Researcher: The target is a DUF6891 domain-containing protein from Gordonia: MSVDFYSAPPTYSVPADWKLSDEDREYLTDQTWQLVLRGTDDVEEYLELFEEELDTAGVSEETATDFFESVIDQRRKQQASWGDVPKSRLTEAFAELATIGVVAREDFTCCGTCGSSEIFDERDDSREWRGYVFYHSQDTDGIFDSRQTYLGYGAFLPAYFTEEQWVAFSDAQKDAEYERIVRDLMAEVRTVLERHDIAVEWSGDLAVRIRLDNVDYVAMMPAAS

The starting minibinder has 91 residues: MRKFFRRLPKAFYRVRKQTSSERVHERLDEIYDSIEEAFERAVRTGNPDELEEVIEEKLEELAEIEEEEGIDIPIDEIAELLYEEVRRLLR

Folding the sequences together gives this model.
């Protein structure tokens, strides 16, 4: 018997009196719920994200804020009805990746480009970090829809080469060494993920992200202020 | 937030809602992922040469899906968003 962590309440929808096409009504209804599924209560983010839809509907910021706060409230009520919520397999696997020197982050940044840049600052002094994996917020939405997501990944070159060694490589050598390192490291990552019963699909091609199946992401809403 | 991060996912959302086919959804996901990877690769390498080629190839795949499935894919809108982002990223 499993708890449904993702479904909105049956009566949930944007207010009927908002002047939206059927398509935009469905979109805004679904997207608002996905925000609270990710655990955000950031009203300014909500207003910015759906500025065009809200403007088209003739909805004031005050009215939109009242609505979003009511959706947050609905999510909190769902969560208050849950007992202990165990960590997901993905969360546990990501924690284990740290033991092999891999920085792993869930729901990390807005896109792959941002994630690959910002993940370097996630390293601390506790060990020598070898590389990273993450899925960003758009990938998190895939978990809500189909329990699937995609990992961005890479290696932290200082763990493998001094700057002098790296600069001495030709461009072709740099590509070959990076590919070898990443393939070897992601093979270790794959082993950890599969040990946690996560289905992993990857061709070994660095131009393709790693696909995960049978994963969950459950974010608790911040406490009411 | 830039229009790209709002409008591109919305365009793909609209396409997904026109069919319940898991096969089509997987093809759309793969297309989206290929495009994202191409942008990330261009930034990572400083070499944009393959980015526009990937975009063109994936737009053709969207046109194939549109024809095969009889659904309405806003290919011109998607193309405009992608090429505008290319110009921003590369100057």
């Amino acid at each position: 018997m499993s708890v449904d962590f993702y479904s909105a309440p049956p009566t949930y929808s944007v207010p009927a009196d908002w002047k939206l096409s059927d398509e935009d009504r469905e979109y805004l209804t679904d997207q608002t719920w996905q925000l609270v599924l990710r655990g955000t209560d950031d009203v300014e983010e909500y207003l910015e994200l759906f500025e065009e839809e809200l403007d088209t509907a003739g909805v004031s910021e005050e009215t939109a804020t009242d609505f979003f706060e009511s959706v947050i409230d609905q999510r909190r009520k769902q969560q208050a009805s849950w007992g202990d919520v165990p960590k997901s397999r993905l969360t546990e696997a990501f924690a284990e990746l740290a033991t092999i020197g891999v920085v792993a982050r869930e729901d990390f940044t807005c896109c792959g480009t941002c994630g690959s840049s910002e993940i370097f600052d996630e390293r601390d002094d506790s060990r020598e970090w070898r590389g990273y994996v993450f899925y960003h917020s758009q990938d998190t939405d895939g978990i809500f829809d189909s329990r699937q997501t995609y990992l961005g990944y890479g290696a932290f070159l200082p763990a493998y080469f001094t700057e002098e060694q790296w600069v001495a490589f030709s461009d072709a050598q740099k590509d070959a060494e990076y590919e070898r390192i990443v393939r070897d490291l992601m093979a270790e990552v794959r082993t950890v993920l599969e040990r946690h019963d996560i289905a992993v699909e990857w061709s070994g091609d660095l131009a393709v992200r790693i696909r995960l199946d049978n994963v969950d992401y459950v974010a608790m809403m911040p406490a009411a202020s | 937030m830039r229009k790209f991060f709002r409008r591109l996912p919305k365009a793909f959302y609209r396409v997904r809602k026109q069919t319940s086919s898991e096969r089509v959804h997987e093809r759309l996901d793969e297309i989206y992922d290929s495009i994202e990877e191409a942008f990330e690769r261009a930034v990572r390498t400083g070499n944009p040469d393959e980015l526009e080629e990937v975009i063109e190839e994936k737009l053709e795949e969207l046109a194939e899906i549109e024809e095969e499935e009889g659904i309405d894919i806003p290919i011109d809108e998607i193309a405009e968003l992608l090429y505008e982002e290319v110009r921003r990223l590369l100057r």

Where do they meet?

Modeller: Binder helix 1 lies against target Tyr27 and an acidic surface including Glu23, Asp24, Asp30, Glu52 and Glu53. Helix 2 reaches target Ser116, His136, Tyr150 and the loop carrying Ala207 and Arg209. Every structure and effect here is computed, with no binding measurements involved.

Researcher: What do the binder changes F5Y, P9I and E36L do?

Modeller: The design is predicted to bind much more weakly. It has no reliable pose, so the cause is uncertain, but leucine cannot reproduce Glu36's hydrogen bond to target His136 or salt bridge with Arg209. Binder Phe5 originally rests against target Cys111, and Pro9 grazes Gln138.

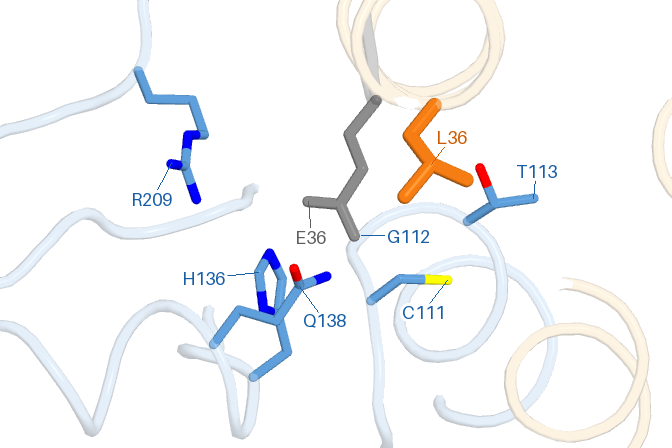
E36L near target His136 and Arg209, with the old side chain gray, the new one orange and target residues blue. The close-ups each come from a single predicted structure, whose polar contacts are dashed; only those that persist from model to model count as bonds in the text.

Researcher: What about Y13H with E40D?

Modeller: Expected affinity falls sharply. In the starting design, Tyr13 lies against target Tyr27 and hydrogen-bonds to Asp30, while binder Glu40 bonds to target Ser116. Both replacements are shorter, but without a dependable pose neither can be singled out.

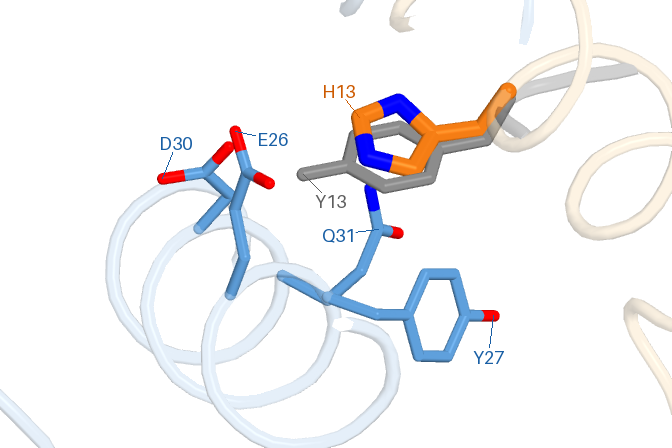
Y13H laid onto the earlier pose, beside target Tyr27 and Asp30.

Researcher: And Y13H with R14H?

Modeller: This is expected to be a far weaker binder. Its placement is uncertain. Besides altering Tyr13, it replaces Arg14, which pairs with target Glu23 and Asp24, with a mostly neutral ring.

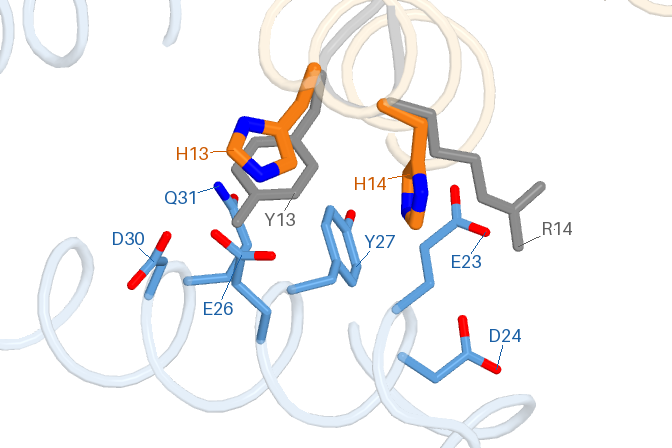
Y13H and R14H laid onto the earlier pose, near target Glu23, Asp24, Tyr27 and Asp30.

Researcher: How do D29S and E37S fare?

Modeller: They are expected to enhance affinity, and this becomes the working design. Position 29 still only brushes target Tyr150, and Ser37 loosens Glu37's contact with target Ala207. However, binder Glu30 gains a salt bridge with target Arg211, and binder Arg41 bonds to Ala207's backbone. Smaller side chains may let helix 2 settle differently.

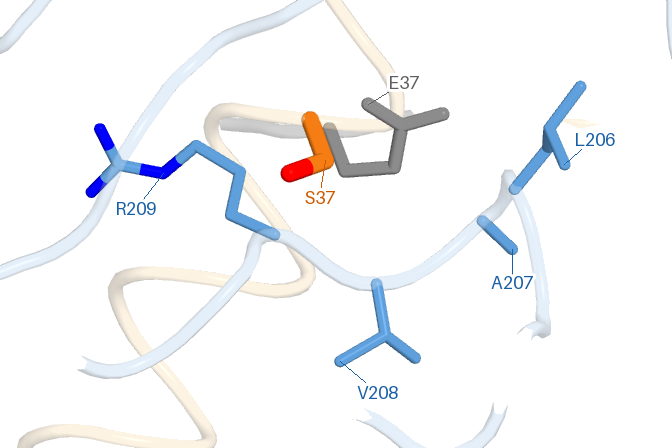
E37S beside target Ala207 and Arg209.

Researcher: What follows from S29I, D33L and S37E?

Modeller: Predicted affinity is essentially unchanged, so the working design stays. Ile29 meets target Tyr150, and Glu37 pairs with target Arg209. Leu33, though, loses aspartate's polar bonds to Arg209, and the recent contacts of binder Glu30 and Arg41 disappear. Gains and losses plausibly cancel.

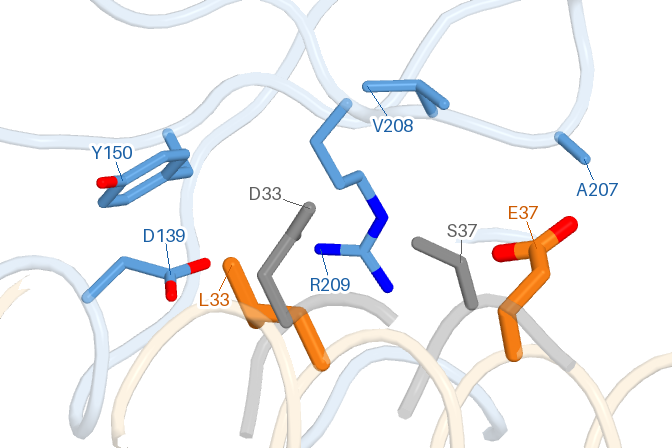
D33L and S37E near target Tyr150, Ala207 and Arg209.

Researcher: And D33E, S37A and F39M?

Modeller: The design is predicted to bind about as tightly, and is not kept. Glu33 retains the bridge to target Arg209 but approaches the like charge of target Asp139. Ala37 and Met39 remain marginal contacts, and binder Glu30 loses its bridge.

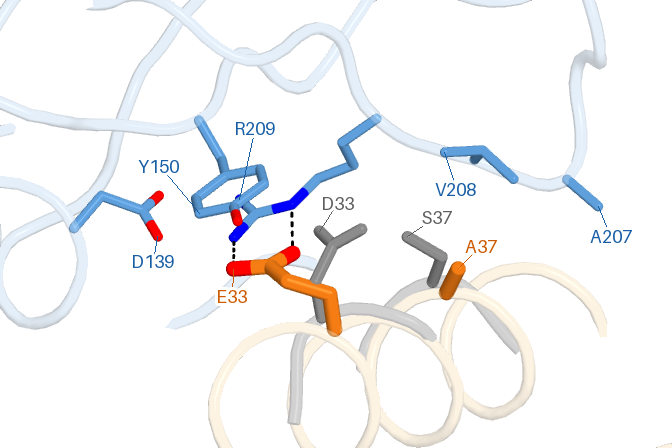
D33E and S37A near target Asp139, Ala207 and Arg209.

Researcher: What happens with K10E, F39M and E40R?

Modeller: They are predicted to destabilize the complex greatly. No trustworthy pose emerges. Lys10 normally bridges target Asp24 and Glu53, which would probably repel glutamate, while arginine reverses the charge facing target Ser116. Either reversal could matter.

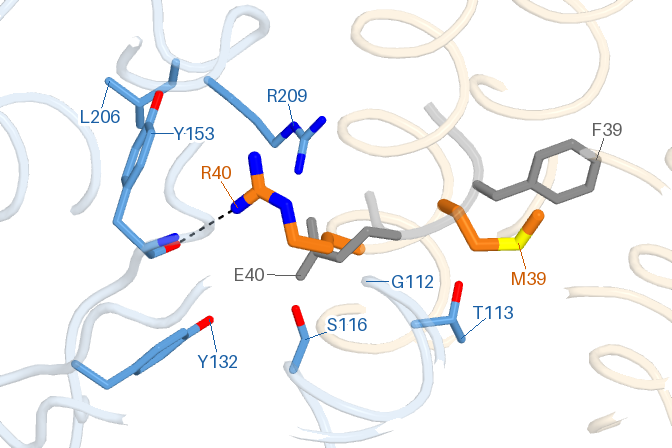
E40R and F39M near target Gly112, Thr113 and Ser116.

Researcher: What about R14H, E26L and Y32K?

Modeller: This is expected to be a stronger binder and becomes the working design. His14 trades arginine's salt bridges for a hydrogen bond to target Glu23 and contact with Tyr27. Binder Leu26 lies against target Arg211 in place of a salt bridge, and Lys32 loses tyrosine's bond to target Gln138. The new packing may outweigh these losses. Histidine at 14 is evidently acceptable here, with Tyr13 intact.

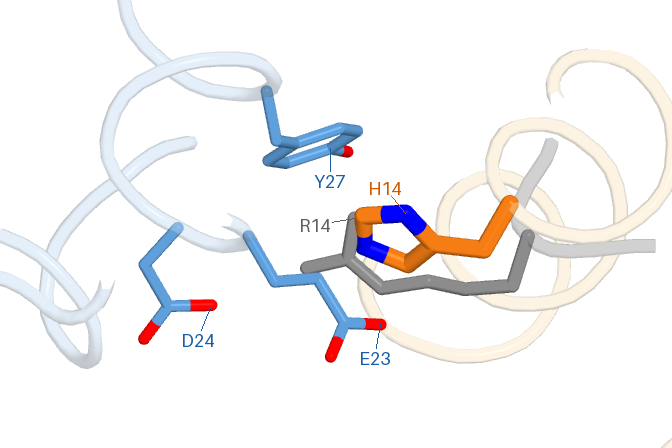
R14H beside target Glu23, Asp24 and Tyr27.

Researcher: How about K10V, K17N and D33H?

Modeller: Much weaker binding is predicted. The binder cannot be placed reliably, but each change removes a salt bridge: Lys10's with target Asp24 and Glu53, Lys17's with target Glu26, and Asp33's with target Arg209. Lost charge pairing is a likely cause.

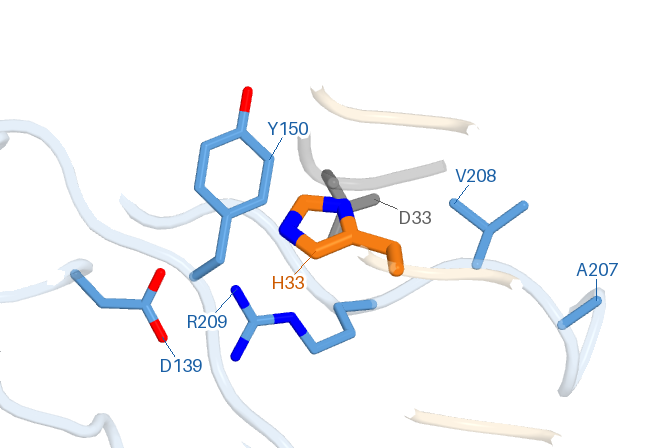
D33H near target Tyr150 and Arg209.

Researcher: And E36D with E52I?

Modeller: The pair is expected to reduce affinity. Glu36 bonds to target His136, Arg209 and the Gly112 backbone, whereas Asp36 only skims His136, suggesting insufficient reach in this design. Binder position 52, in helix 3, makes no lasting target contact either way, though an indirect effect is possible.

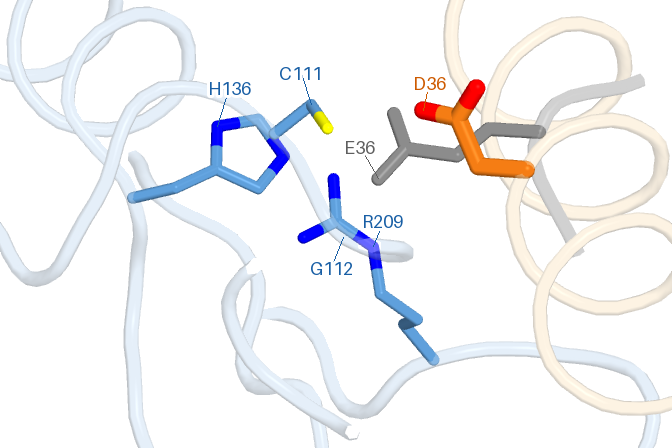
E36D beside target Gly112, His136 and Arg209.

Researcher: What do P9S and Y13T do?

Modeller: The design is predicted to bind far more weakly. Its pose is unresolved. Threonine probably cannot span target Glu26, Tyr27 and Asp30 as Tyr13 does, although replacing Pro9 could also reshape helix 1.

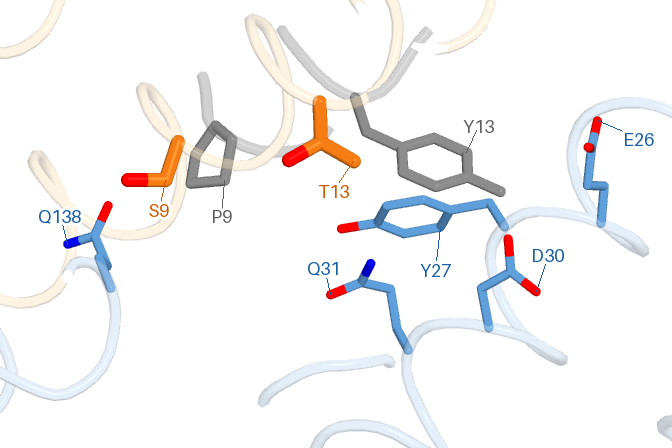
Y13T and P9S laid onto the earlier pose, near target Tyr27, Asp30 and Gln138.

Researcher: What about F5M, D33S and E40D?

Modeller: Together they are predicted to stabilize the complex, and all are carried forward. Position 5 shifts from target Cys111 to Cys110. Ser33 hydrogen-bonds to target Arg209 instead of forming a salt bridge, while binder Glu30 gains packing and a hydrogen bond with target Tyr150. These may offset Asp40's loss of the bond to target Ser116, but no change is isolated.

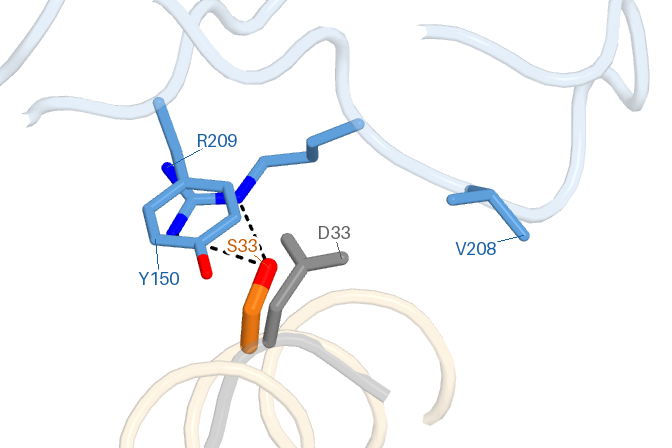
D33S beside target Tyr150 and Arg209.

Researcher: And Y13H, I75V and R87E?

Modeller: This is expected to be a weaker binder. His13 keeps contact with target Tyr27 and the bond to Asp30, but loses tyrosine's bond to the target Glu26 backbone, perhaps because it is shorter. Positions 75 and 87, in helix 4, have no persistent target contacts.

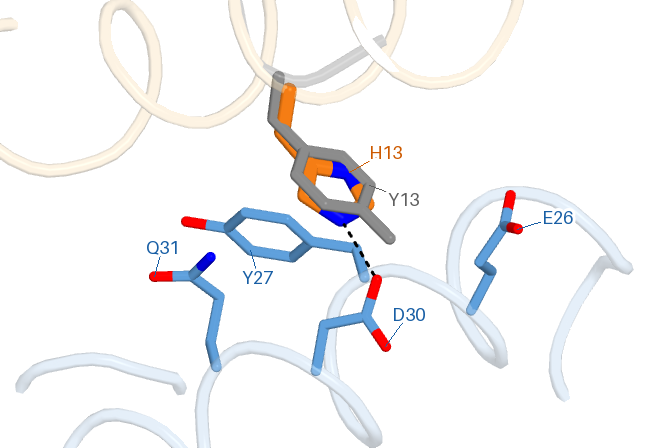
Y13H beside target Glu26, Tyr27 and Asp30.

Researcher: What if Y13H comes with F4M?

Modeller: Predicted affinity drops steeply. His13 again misses the target Glu26 backbone and also loses packing against Asp30, while binder Arg6 loses packing against target Glu52. Position 4 has no stable target contact before or after, so the contacts do not fully explain the larger drop.

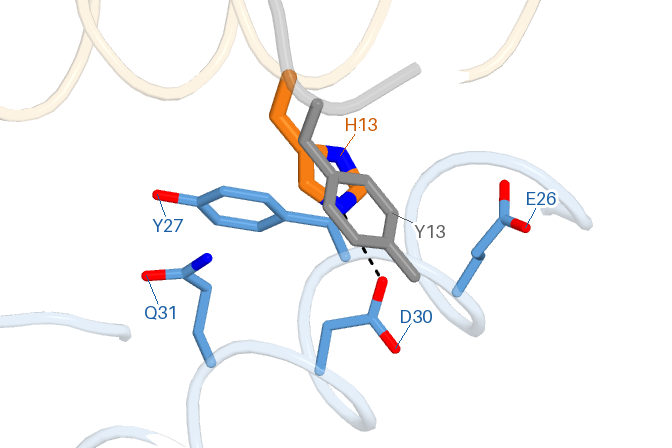
Y13H with target Glu26, Tyr27, Asp30 and Gln31.

Researcher: How do S34R and E36D fare?

Modeller: The design is predicted to bind more tightly and becomes the working design. Unlike Ser34, Arg34 reaches target Ala207 and bonds to its backbone. Binder Ser37 bonds there too as Arg41's bond is lost, and Asp40 gains a bond to target Ser116. This time Asp36 keeps the bonds to target Gly112, His136 and Arg209, so its reach seems to depend on its neighbours.

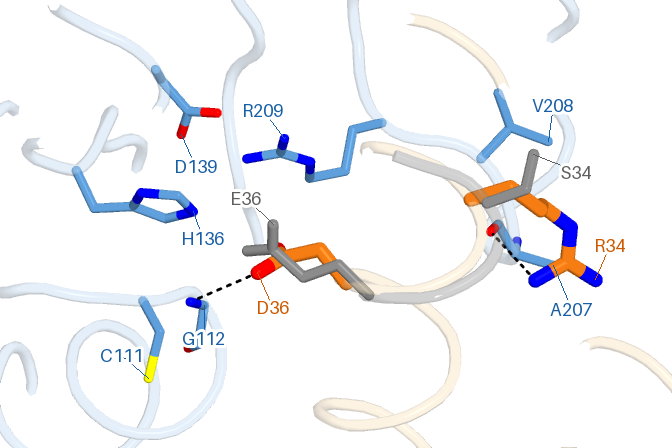
E36D and S34R near target Gly112, His136, Ala207 and Arg209.

Researcher: And E30L with D40H?

Modeller: They are expected to reduce affinity. Leu30 still touches target Tyr150 but loses glutamate's hydrogen bond to it and the bridge to Arg211. His40 moves its hydrogen bond from target Ser116 to Tyr132. Gains elsewhere, including a bond from binder Ser29 to Tyr150, apparently do not compensate.

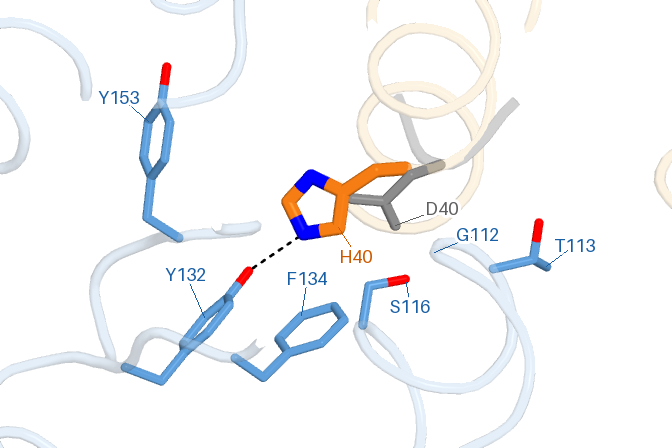
D40H beside target Ser116 and Tyr132.

Researcher: Which design is best overall?

Modeller: The one carrying F5M, R14H, E26L, D29S, Y32K, D33S, S34R, E36D, E37S and E40D, predicted to bind much more tightly than the start: MRKFMRRLPKAFYHVRKQTSSERVHLRLSEIKSRIDSAFDRAVRTGNPDELEEVIEEKLEELAEIEEEEGIDIPIDEIAELLYEEVRRLLR

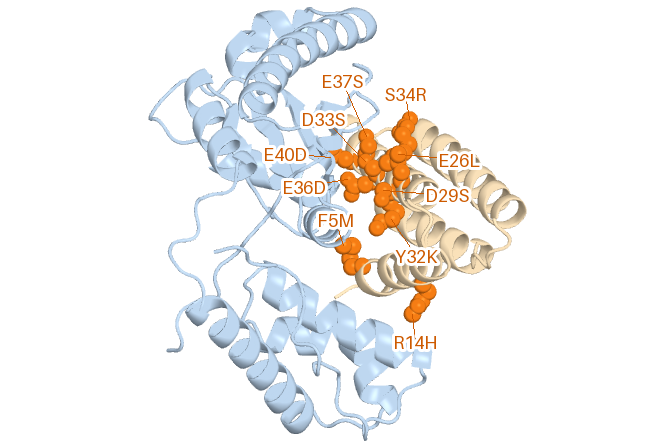
The final complex, with the target pale blue, the binder pale orange and changed side chains as orange spheres.

Researcher: What does this target want from a binder?

Modeller: On binder helix 1, the predictions favor positive side chains at 6, 7, 10 and 17 facing the target's acids. They favor tyrosine at 13, combining a ring against target Tyr27 with hydrogen bonds to Asp30 and the Glu26 backbone. Histidine fits at 14, and methionine at 5.

On helix 2, they favor a polar network: Glu30 for target Tyr150 and Arg211, an acid at 36 that reaches target His136 and Arg209, and an acid at 40 for target Ser116. Serines fit at 29, 33 and 37, with arginine at 34 reaching target Ala207.

They argue against shrinking Tyr13, removing Lys10's positive charge, or putting leucine at 30 or 36. Because the changes come in groups, each of these preferences remains an inference.